# A nanobody against an antibiotic biosynthesis monooxygenase from Sulfobacillus

Target monooxygenase: MVVLTAHYVTRPEDTDAILTDLATMTELVRMHEPGCAEYRVLRRVDQPHELLLYEAYQDQAALEAHSATAYFQEIVLGRIVPRLISRERTLWTVAGDPV

Starting nanobody, numbered sequentially along its chain: QVQLQESGGGLVQAGGSLRLSCAVSGITSSDYHVYWYRQAPGKQRELVAIILSTSVAFYADSAKGRFTISRDNTKNTVYLQMDNLKPEDTAVYYCNARHAAAKYWGQGTQVTVSS

Structure prediction before any mutation:
């Protein structure tokens, strides 16, 4: 299991449009990516323009397949990322899993 | 008040074609995405196709090569052209518009494909 977190800082005027695009991503991942166990979009309670994506992939190949999809390139790279103030991604493993 | 109205459903022979329409009213810009879903009796609702506000489209594997989603922003209408229809395509088809983090649903249109 490979876990990715992506912290998005948005301009307040862009947050709703970015959430709309992320909802589209969630549906496409559900439709096309059986190797993605979780794809969740969280909105920070006290800073609602900050978003956290929690993504769980069965393995590294499933993560790479996600990044290679046409919709990732069109929606995430083409529509969302250019509008972000910042984007910070961190990779994790499940604590207690073998190295 | 946002309203979605599907039309164009009906009975068709296998191998035939139908064109569904989704008329969107109450959204003052063209900045919305539209999804087509379908639900067969006793099955979960499944996504068929998506069209972004930019007219970029994505398809479920079951629809790819047979269905085409398109939009006319001057009419605020989204279309689903369905070709080479199969009995397995029999379902209620729903359009869903997404704008400013809100979701809007139509009431659905029945498509029945006879063998």
């Amino acid at each position: 299991m490979v876990v990715l977190t992506a912290h998005y800082v948005t301009r307040p005027e862009d947050t709703d449009a970015i959430l709309t695009d992320l909802a589209t991503m969630t549906e496409l991942v559900r439709m096309h990516e059986p190797g993605c166990a979780e794809y969740r979009v969280l909105r920070r309670v006290d800073q609602p323009h900050e978003l956290l994506l929690y993504e769980a992939y069965q393995d590294q190949a499933a993560l790479e397949a996600h990044s290679a999809t046409a919709y990732f390139q069109e929606i995430v790279l083409g529509r969302i990322v250019p509008r972000l103030i910042s984007r910070e991604r961190t990779l994790w493993t499940v604590a207690g899993d073998p190295v | 008040q946002v309203q979605l109205q599907e039309s164009g459903g009906g009975l068709v022979q296998a191998g035939g074609s139908l064109r569904l329409s989704c008329a969107v009213s109450g959204i003052t810009s063209s900045d919305y995405h539209v999804y087509w879903y379908r639900q067969a009796p006793g099955k979960q609702r499944e996504l068929v196709a998506i069209i972004l506000s930019t007219s970029v489209a994505f398809y479920a594997d079951s629809a790819k090569g047979r269905f085409t989603i398109s939009r006319d922003n001057t009419k605020n209408t989204v279309y689903l052209q369905m070709d080479n229809l199969k009995p397995e395509d029999t379902a209620v088809y729903y359009c869903n518009a997404r704008h400013a983090a809100a979701k809007y649903w139509g009431q659905g249109t029945q498509v029945t494909v006879s063998s």

All structures and binding effects described here come from computation, and none has been measured.

## Y35E

The change Y35E, in the binder's CDR1, is predicted to weaken binding relative to the starting design, which serves as the initial baseline. Tyr35 hydrogen-bonds to the target's Thr24, including its backbone, and rests against Thr24 and Glu27. With glutamate, the complex cannot be modelled reliably. Losing the ring and bringing a negative charge near the target's Glu27 are both plausible causes. The baseline keeps tyrosine.

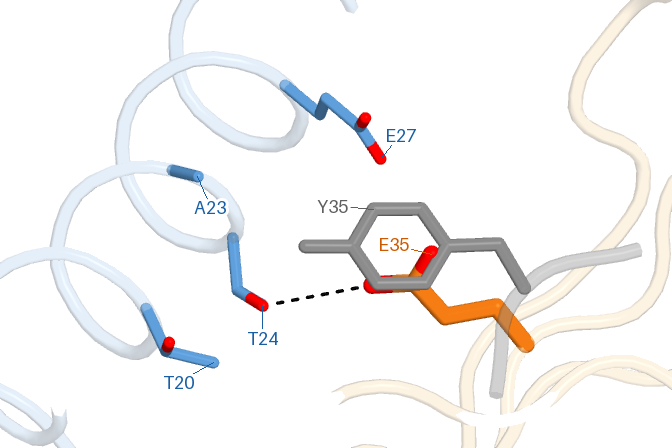
Y35E beside target Thr20, Ala23, Thr24 and Glu27, with the old side chain gray, the new one orange and target residues blue, as in all close-ups. These views use one predicted model apiece and draw its polar contacts as dashes; the text goes by what most predictions agree on, which may be fewer bonds.

## Y59L

In CDR2, Y59L is predicted to weaken binding sharply and is dropped. Tyr59 hydrogen-bonds to the target's His32 through its backbone, which leucine could also do, yet the variant has no dependable binding arrangement. That contact does not explain the loss; the ring may instead support the nanobody's local structure.

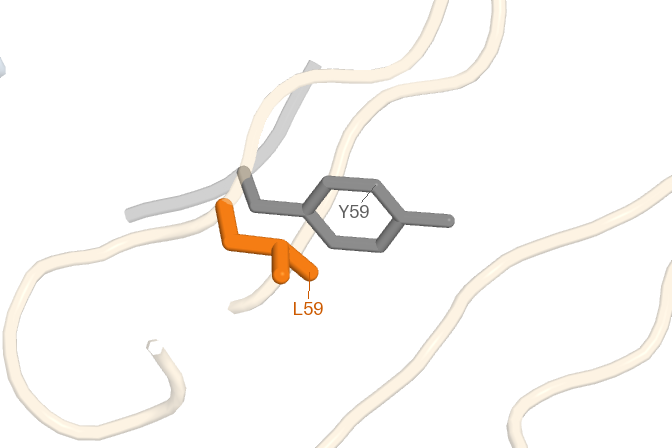
Y59L, with no target residue near enough to be drawn.

## H33Q

Weaker binding is predicted for H33Q, another CDR1 change. His33 forms a hydrogen bond with the target's Asp21, whereas the glutamine variant settles into no well-defined complex. Glutamine can also donate hydrogen bonds, so the position and rigidity of the histidine ring may matter as much as its polarity. His33 stays.

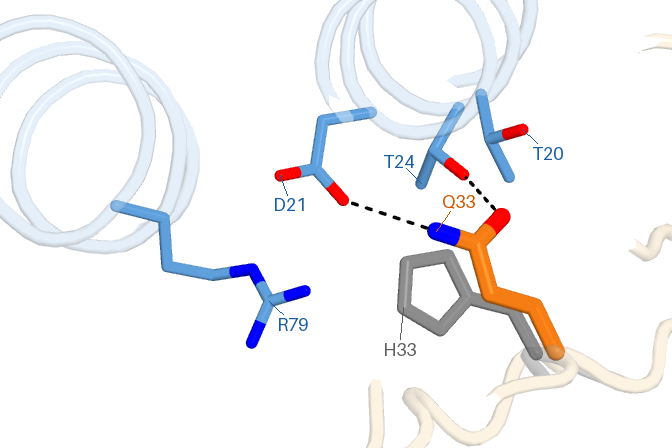
H33Q with target Thr20, Asp21, Thr24 and Arg79.

## T54N

The CDR2 change T54N is predicted to strengthen binding. Thr54 only grazes the target's Glu74 and Arg79, while Asn54 makes a hydrogen bond to Glu74. The amide reaches a little farther than the threonine hydroxyl, which probably brings a donor within range of the carboxylate. This variant becomes the baseline.

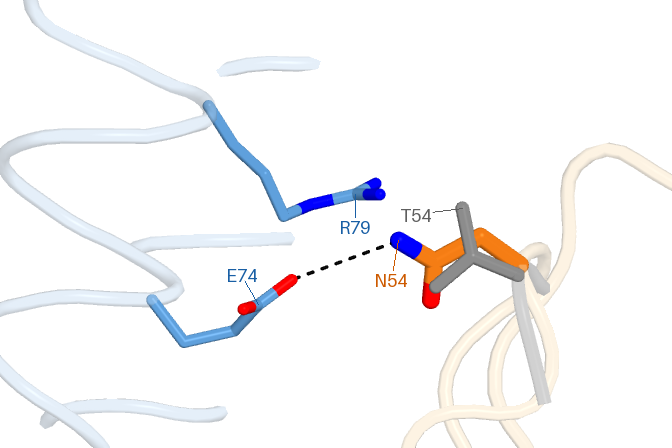
T54N with target Glu74 and Arg79.

## H99Y

In CDR3, H99Y leaves predicted binding essentially unchanged. His99 brushes the target's Thr20, and Tyr99 finds no lasting partner. Little is given up and the larger ring adds nothing at the interface, so the baseline retains histidine.

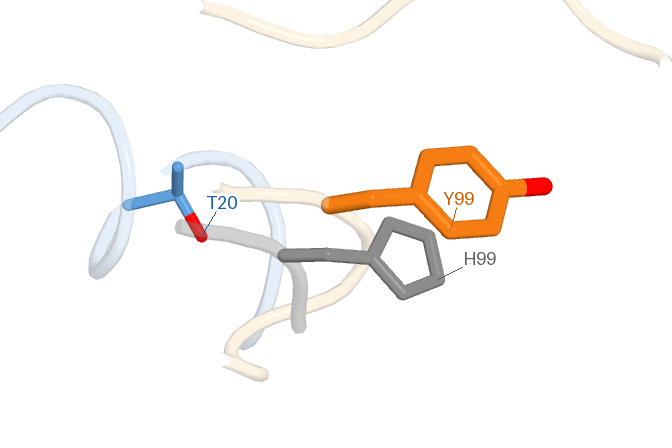
H99Y near target Thr20.

## N54Q

Lengthening the binder's Asn54 by one methylene, N54Q, is predicted to weaken binding greatly. The amide leaves the target's Glu74 to hydrogen-bond with Arg79 and lie against it, and the binder's Phe58 gains contact with target Ile75. These contacts do not account for so large a loss, though the longer, more flexible chain may fit the loop poorly. A new hydrogen bond is evidently no guarantee of improvement, and Asn54 remains.

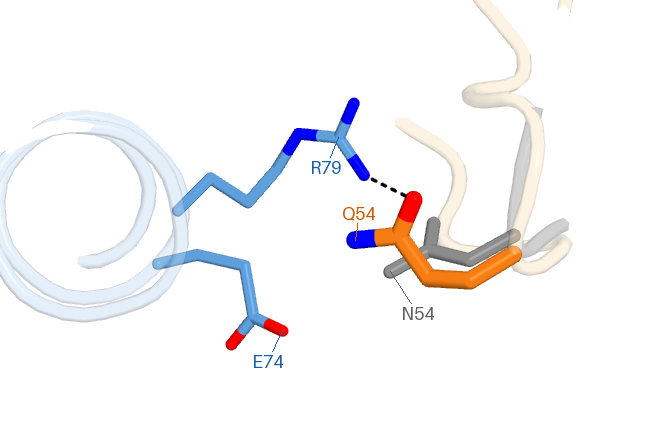
N54Q with target Glu74 and Arg79.

## H33T and Y35F

Together, the CDR1 changes H33T and Y35F are predicted to weaken binding. His33 touches the target's Thr20 and hydrogen-bonds to Asp21, but the shorter threonine holds neither. Phe35 still meets target Thr24, yet it lacks the hydroxyl for tyrosine's hydrogen bonds and loses contact with Glu27. The backbone bond from the binder's Ala101 to target Thr20 also disappears. Either change could be responsible, and neither is kept.

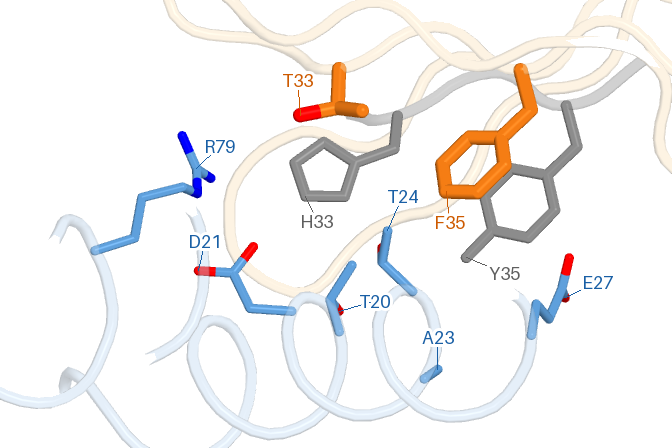
H33T and Y35F with target Thr20, Asp21, Ala23, Thr24, Glu27 and Arg79.

## D31M and H99Y

Pairing D31M in CDR1 with H99Y in CDR3 is predicted to strengthen binding. The binder's Asp31 has no persistent contact, while its Met31 lightly touches the target's Thr20 and Arg79. Tyr99 now lies against target Asp16, where histidine only skimmed Thr20.

The interface also shifts elsewhere. The binder's Tyr37 hydrogen-bonds to target Glu27, Arg98 settles against the same residue, and Phe58 reaches target Ile75. Meanwhile, Asn54 and Ala101 give up their hydrogen bonds to target Glu74 and Thr20. Removing a negative charge may help against this largely acidic surface. However, H99Y alone was neutral and D31M is not tested alone, so the gain belongs to the pair, which enters the baseline.

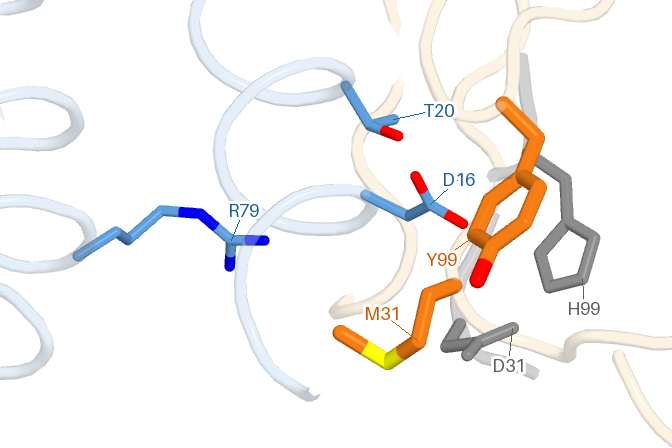
D31M and H99Y with target Asp16, Thr20 and Arg79.

## N54S and A100K

A large drop in predicted binding follows N54S in CDR2 combined with A100K in CDR3. Serine skims the target's Glu74 and Arg79 much as asparagine now does, and Lys100 preserves alanine's contact with target Asp16 and its backbone hydrogen bond to Thr20.

The differences lie at other positions. The binder's Ser53 gains a hydrogen bond to target Arg79, and Ala101 engages target Leu19 and Thr20, but Arg98 and Tyr99 no longer rest against target Glu27 and Asp16. This suggests an unfavorable shift of CDR3, without showing which change causes it. Both are discarded.

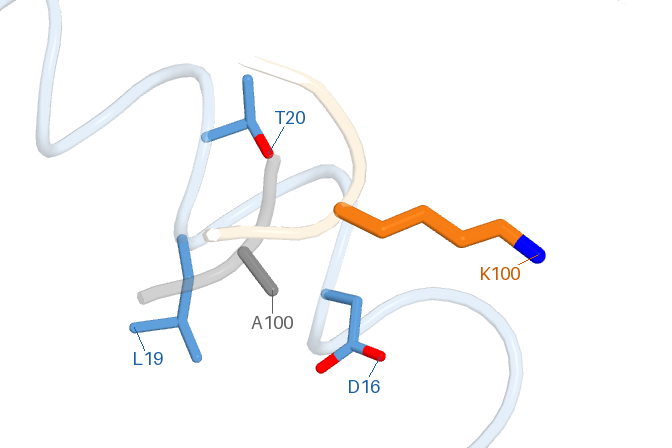
A100K with target Asp16, Leu19 and Thr20.

## Y35D and Y99M

The variant with Y35D and Y99M is predicted to bind far more weakly. Asp35 keeps none of tyrosine's interactions with the target's Thr24 and Glu27, and Met99 trades contact with target Asp16 for a faint touch on Thr20. The binder's Arg98 abandons its salt bridge with target Glu27 and turns to Thr24, while Phe58 leaves target Ile75. A restored hydrogen bond from Asn54 to target Glu74 does not compensate.

The result agrees with Y35E in suggesting that an acid is a poor substitute for Tyr35, although Y99M may share the cost. The baseline stands.

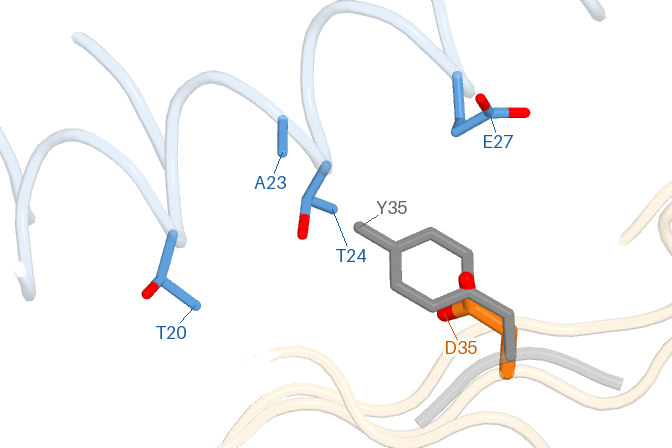
Y35D with target Thr20, Ala23, Thr24 and Glu27.

## A101V

Binding is predicted to strengthen with A101V in CDR3. Ala101 has no consistent contact in the baseline, whereas valine just reaches the target's Leu19. The binder's Ser53 also gains a hydrogen bond to target Arg79, and Tyr37 loses its bond to target Glu27. A small branched hydrocarbon suits a leucine neighbor, but the touch is so light that an effect on loop shape may matter too. Val101 joins the baseline.

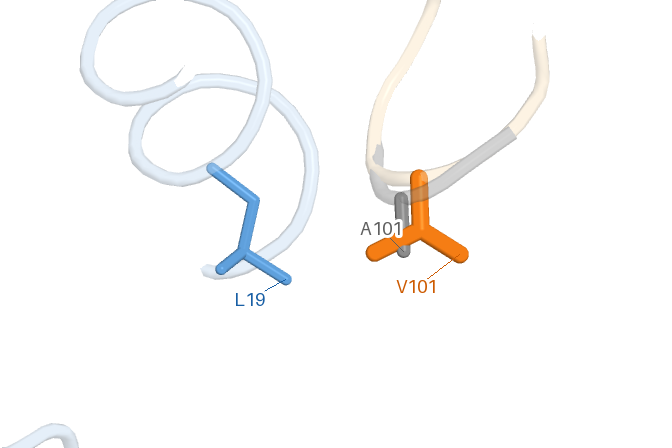
A101V with target Leu19.

## S53D and A100K

Combining S53D in CDR2 with A100K is predicted to weaken binding severely. Asp53 turns serine's hydrogen bond with the target's Arg79 into a salt bridge, Lys100 retains alanine's contacts with target Asp16 and Thr20, and Val101 sits more firmly against target Leu19. Once again, though, the binder's Arg98 and Tyr99 lose their close fit against target Glu27 and Asp16. The repeated pattern casts suspicion on the lysine and leaves the value of Asp53 unknown. Neither change is carried forward.

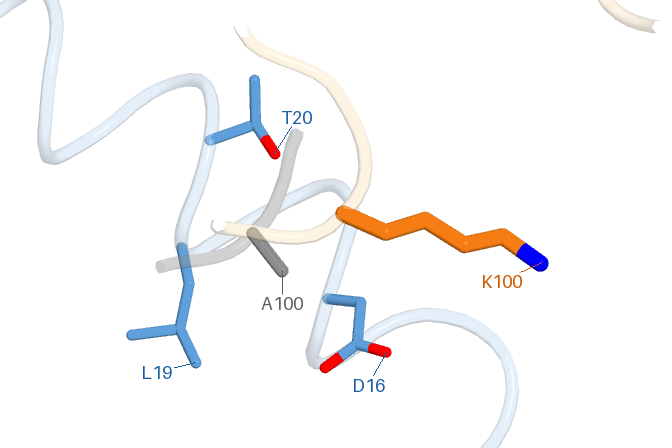
A100K with target Asp16, Leu19 and Thr20.

## A102Q

The CDR3 change A102Q makes no appreciable difference to predicted binding. Neither alanine nor glutamine engages the target consistently, so the added amide probably faces solvent. The baseline keeps Ala102.

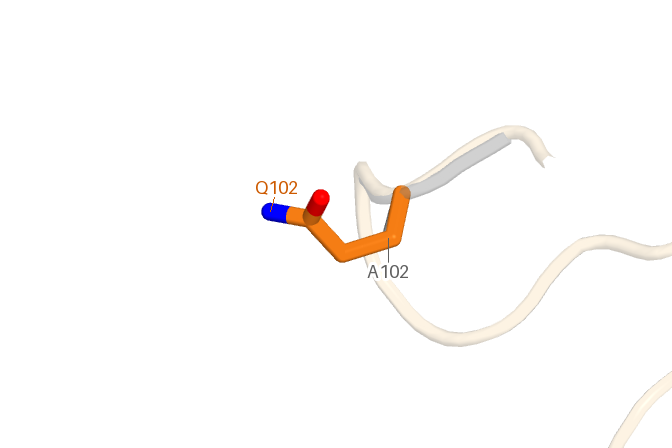
A102Q, with no target residue within drawing range.

## L52D

With L52D in CDR2, predicted binding stays about level. Leu52 nestles against the target's Thr24, Ile75 and Arg79, and aspartate exchanges those contacts for a salt bridge to Arg79. The binder's His33 and Leu47 add contacts, but Ser53 loses its hydrogen bond to target Arg79 and Phe58 moves off target Glu74. Gains and losses appear to cancel, suggesting that either nonpolar contact or charge pairing can serve here. Leucine is retained.

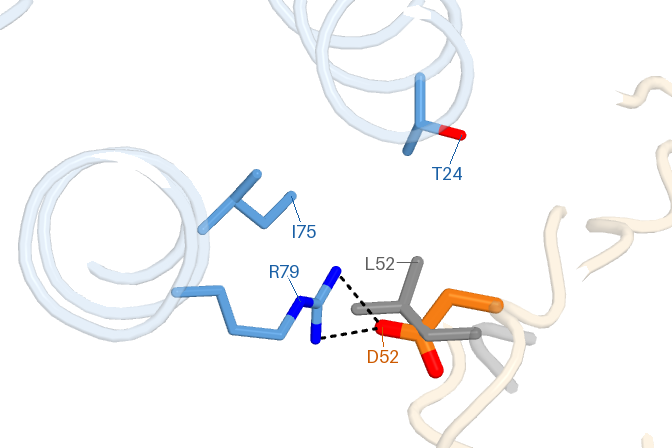
L52D with target Thr24, Ile75 and Arg79.

## A100K

On its own, A100K is predicted to weaken binding substantially. Ala100 sits against the target's Asp16 and hydrogen-bonds through its backbone to Thr20, while Lys100 in this variant holds no stable contact. The binder's Leu52 withdraws from target Thr24 and Arg79, and Arg98 again loses its close fit against target Glu27. New contacts from the binder's Asn54, Tyr59 and Val101 do not make up the difference.

The lysine is thus sufficient for a large predicted loss, and it may explain much of the loss in both earlier pairs. Despite the nearby acid, its long side chain probably cannot be accommodated without disturbing how CDR3 sits. Ala100 stays.

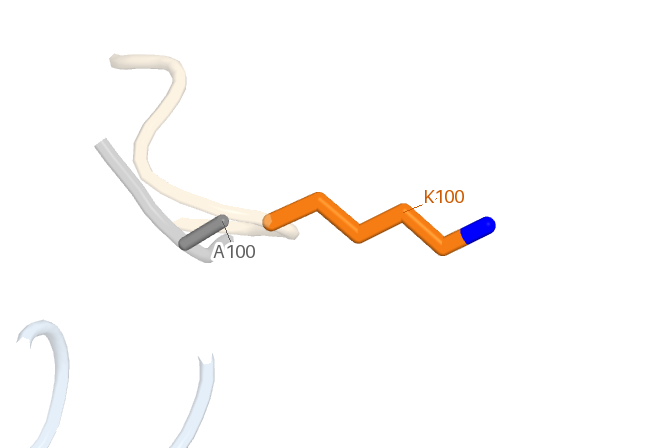
A100K, with the old binder laid onto the new pose and no target residue close enough to be drawn.

## Y99F

Removing a hydroxyl through Y99F has little effect on predicted binding. Phenylalanine lies against the target's Asp16 just as tyrosine does, which suggests that the ring supplies this contact and the hydroxyl is dispensable. With nothing gained, Tyr99 remains in the baseline.

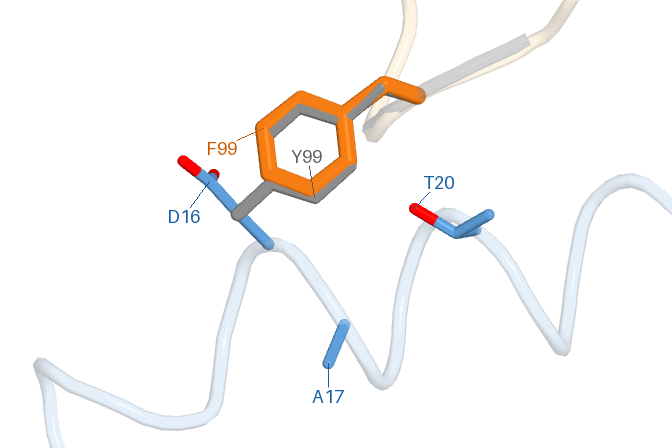
Y99F with target Asp16, Ala17 and Thr20.

## V101Y

The change V101Y is predicted to weaken binding. Tyrosine makes fuller contact with the target's Leu19 than valine does, so the contacts alone do not explain the result. The bulky ring may strain the loop or place its hydroxyl unfavorably. Valine, which outperforms both a smaller and a larger residue in the predictions, is kept.

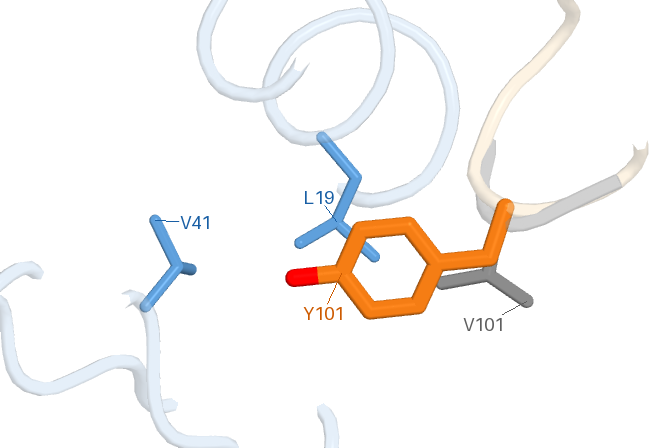
V101Y with target Leu19 and Val41.

## F58R and Y99A

For F58R in CDR2 together with Y99A in CDR3, the prediction is much weaker binding. Phe58 fits among the target's Leu28, Tyr71, Glu74 and Ile75, and Tyr99 covers target Asp16. With both rings gone, no trustworthy complex emerges. Arginine would place a charge in a mostly nonpolar patch, and alanine would offer little surface to Asp16, but their separate costs are unknown. The baseline is unchanged.

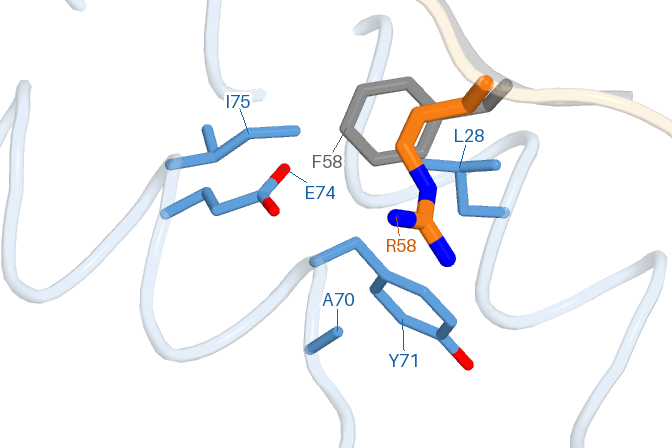
F58R with target Leu28, Ala70, Tyr71, Glu74 and Ile75.

## The resulting design

The best design overall carries D31M, T54N, H99Y and A101V. It is predicted to bind much more strongly than the starting nanobody, and its interface is modelled with confidence.

Final sequence: QVQLQESGGGLVQAGGSLRLSCAVSGITSSMYHVYWYRQAPGKQRELVAIILSNSVAFYADSAKGRFTISRDNTKNTVYLQMDNLKPEDTAVYYCNARYAVAKYWGQGTQVTVSS

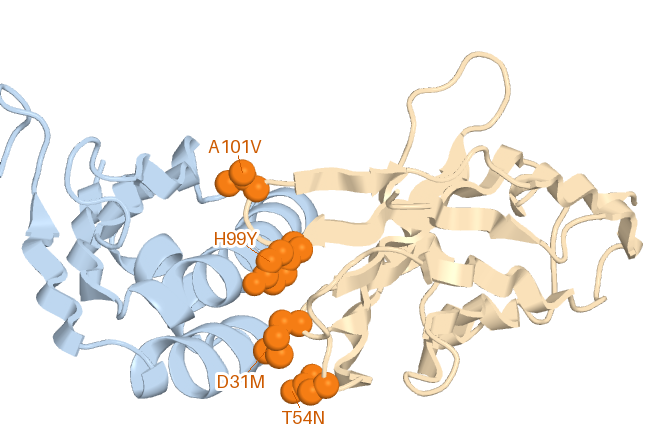
The final complex, with the target pale blue, the binder pale orange and the side chains that differ from the start as orange spheres.

## What this target wants from a binder

The predictions favor a binder that meets this helical surface with a polar center and nonpolar support. In CDR1, His33 supplies a hydrogen bond to target Asp21, and Tyr35 offers both a ring and a hydroxyl to target Thr24. Phe58 occupies the patch around target Leu28, Tyr71 and Ile75, with the binder's Ile50, Leu52 and Val56 alongside. The framework residues Leu47 and Ala60 cover the target's Met31.

Near target Arg79, the binder's Ser53 provides a hydrogen bond, and position 52 accepts leucine or aspartate. Asparagine is favored at 54, although its bond to target Glu74 does not persist. In CDR3, the preferred pattern is Arg98 paired with target Glu27, an aromatic ring at 99 against target Asp16, a small alanine at 100 with its backbone bonded to target Thr20, and a compact valine at 101 near target Leu19. Methionine at the binder's position 31 is supported only in combination with Tyr99.

The predictions disfavor acids at binder position 35, glutamine at 33 or 54, leucine at 59, lysine at 100 and tyrosine at 101, as well as replacing the rings at 58 and 99 together. Added contacts and complementary charges appear to help only when the surrounding interface can accommodate them.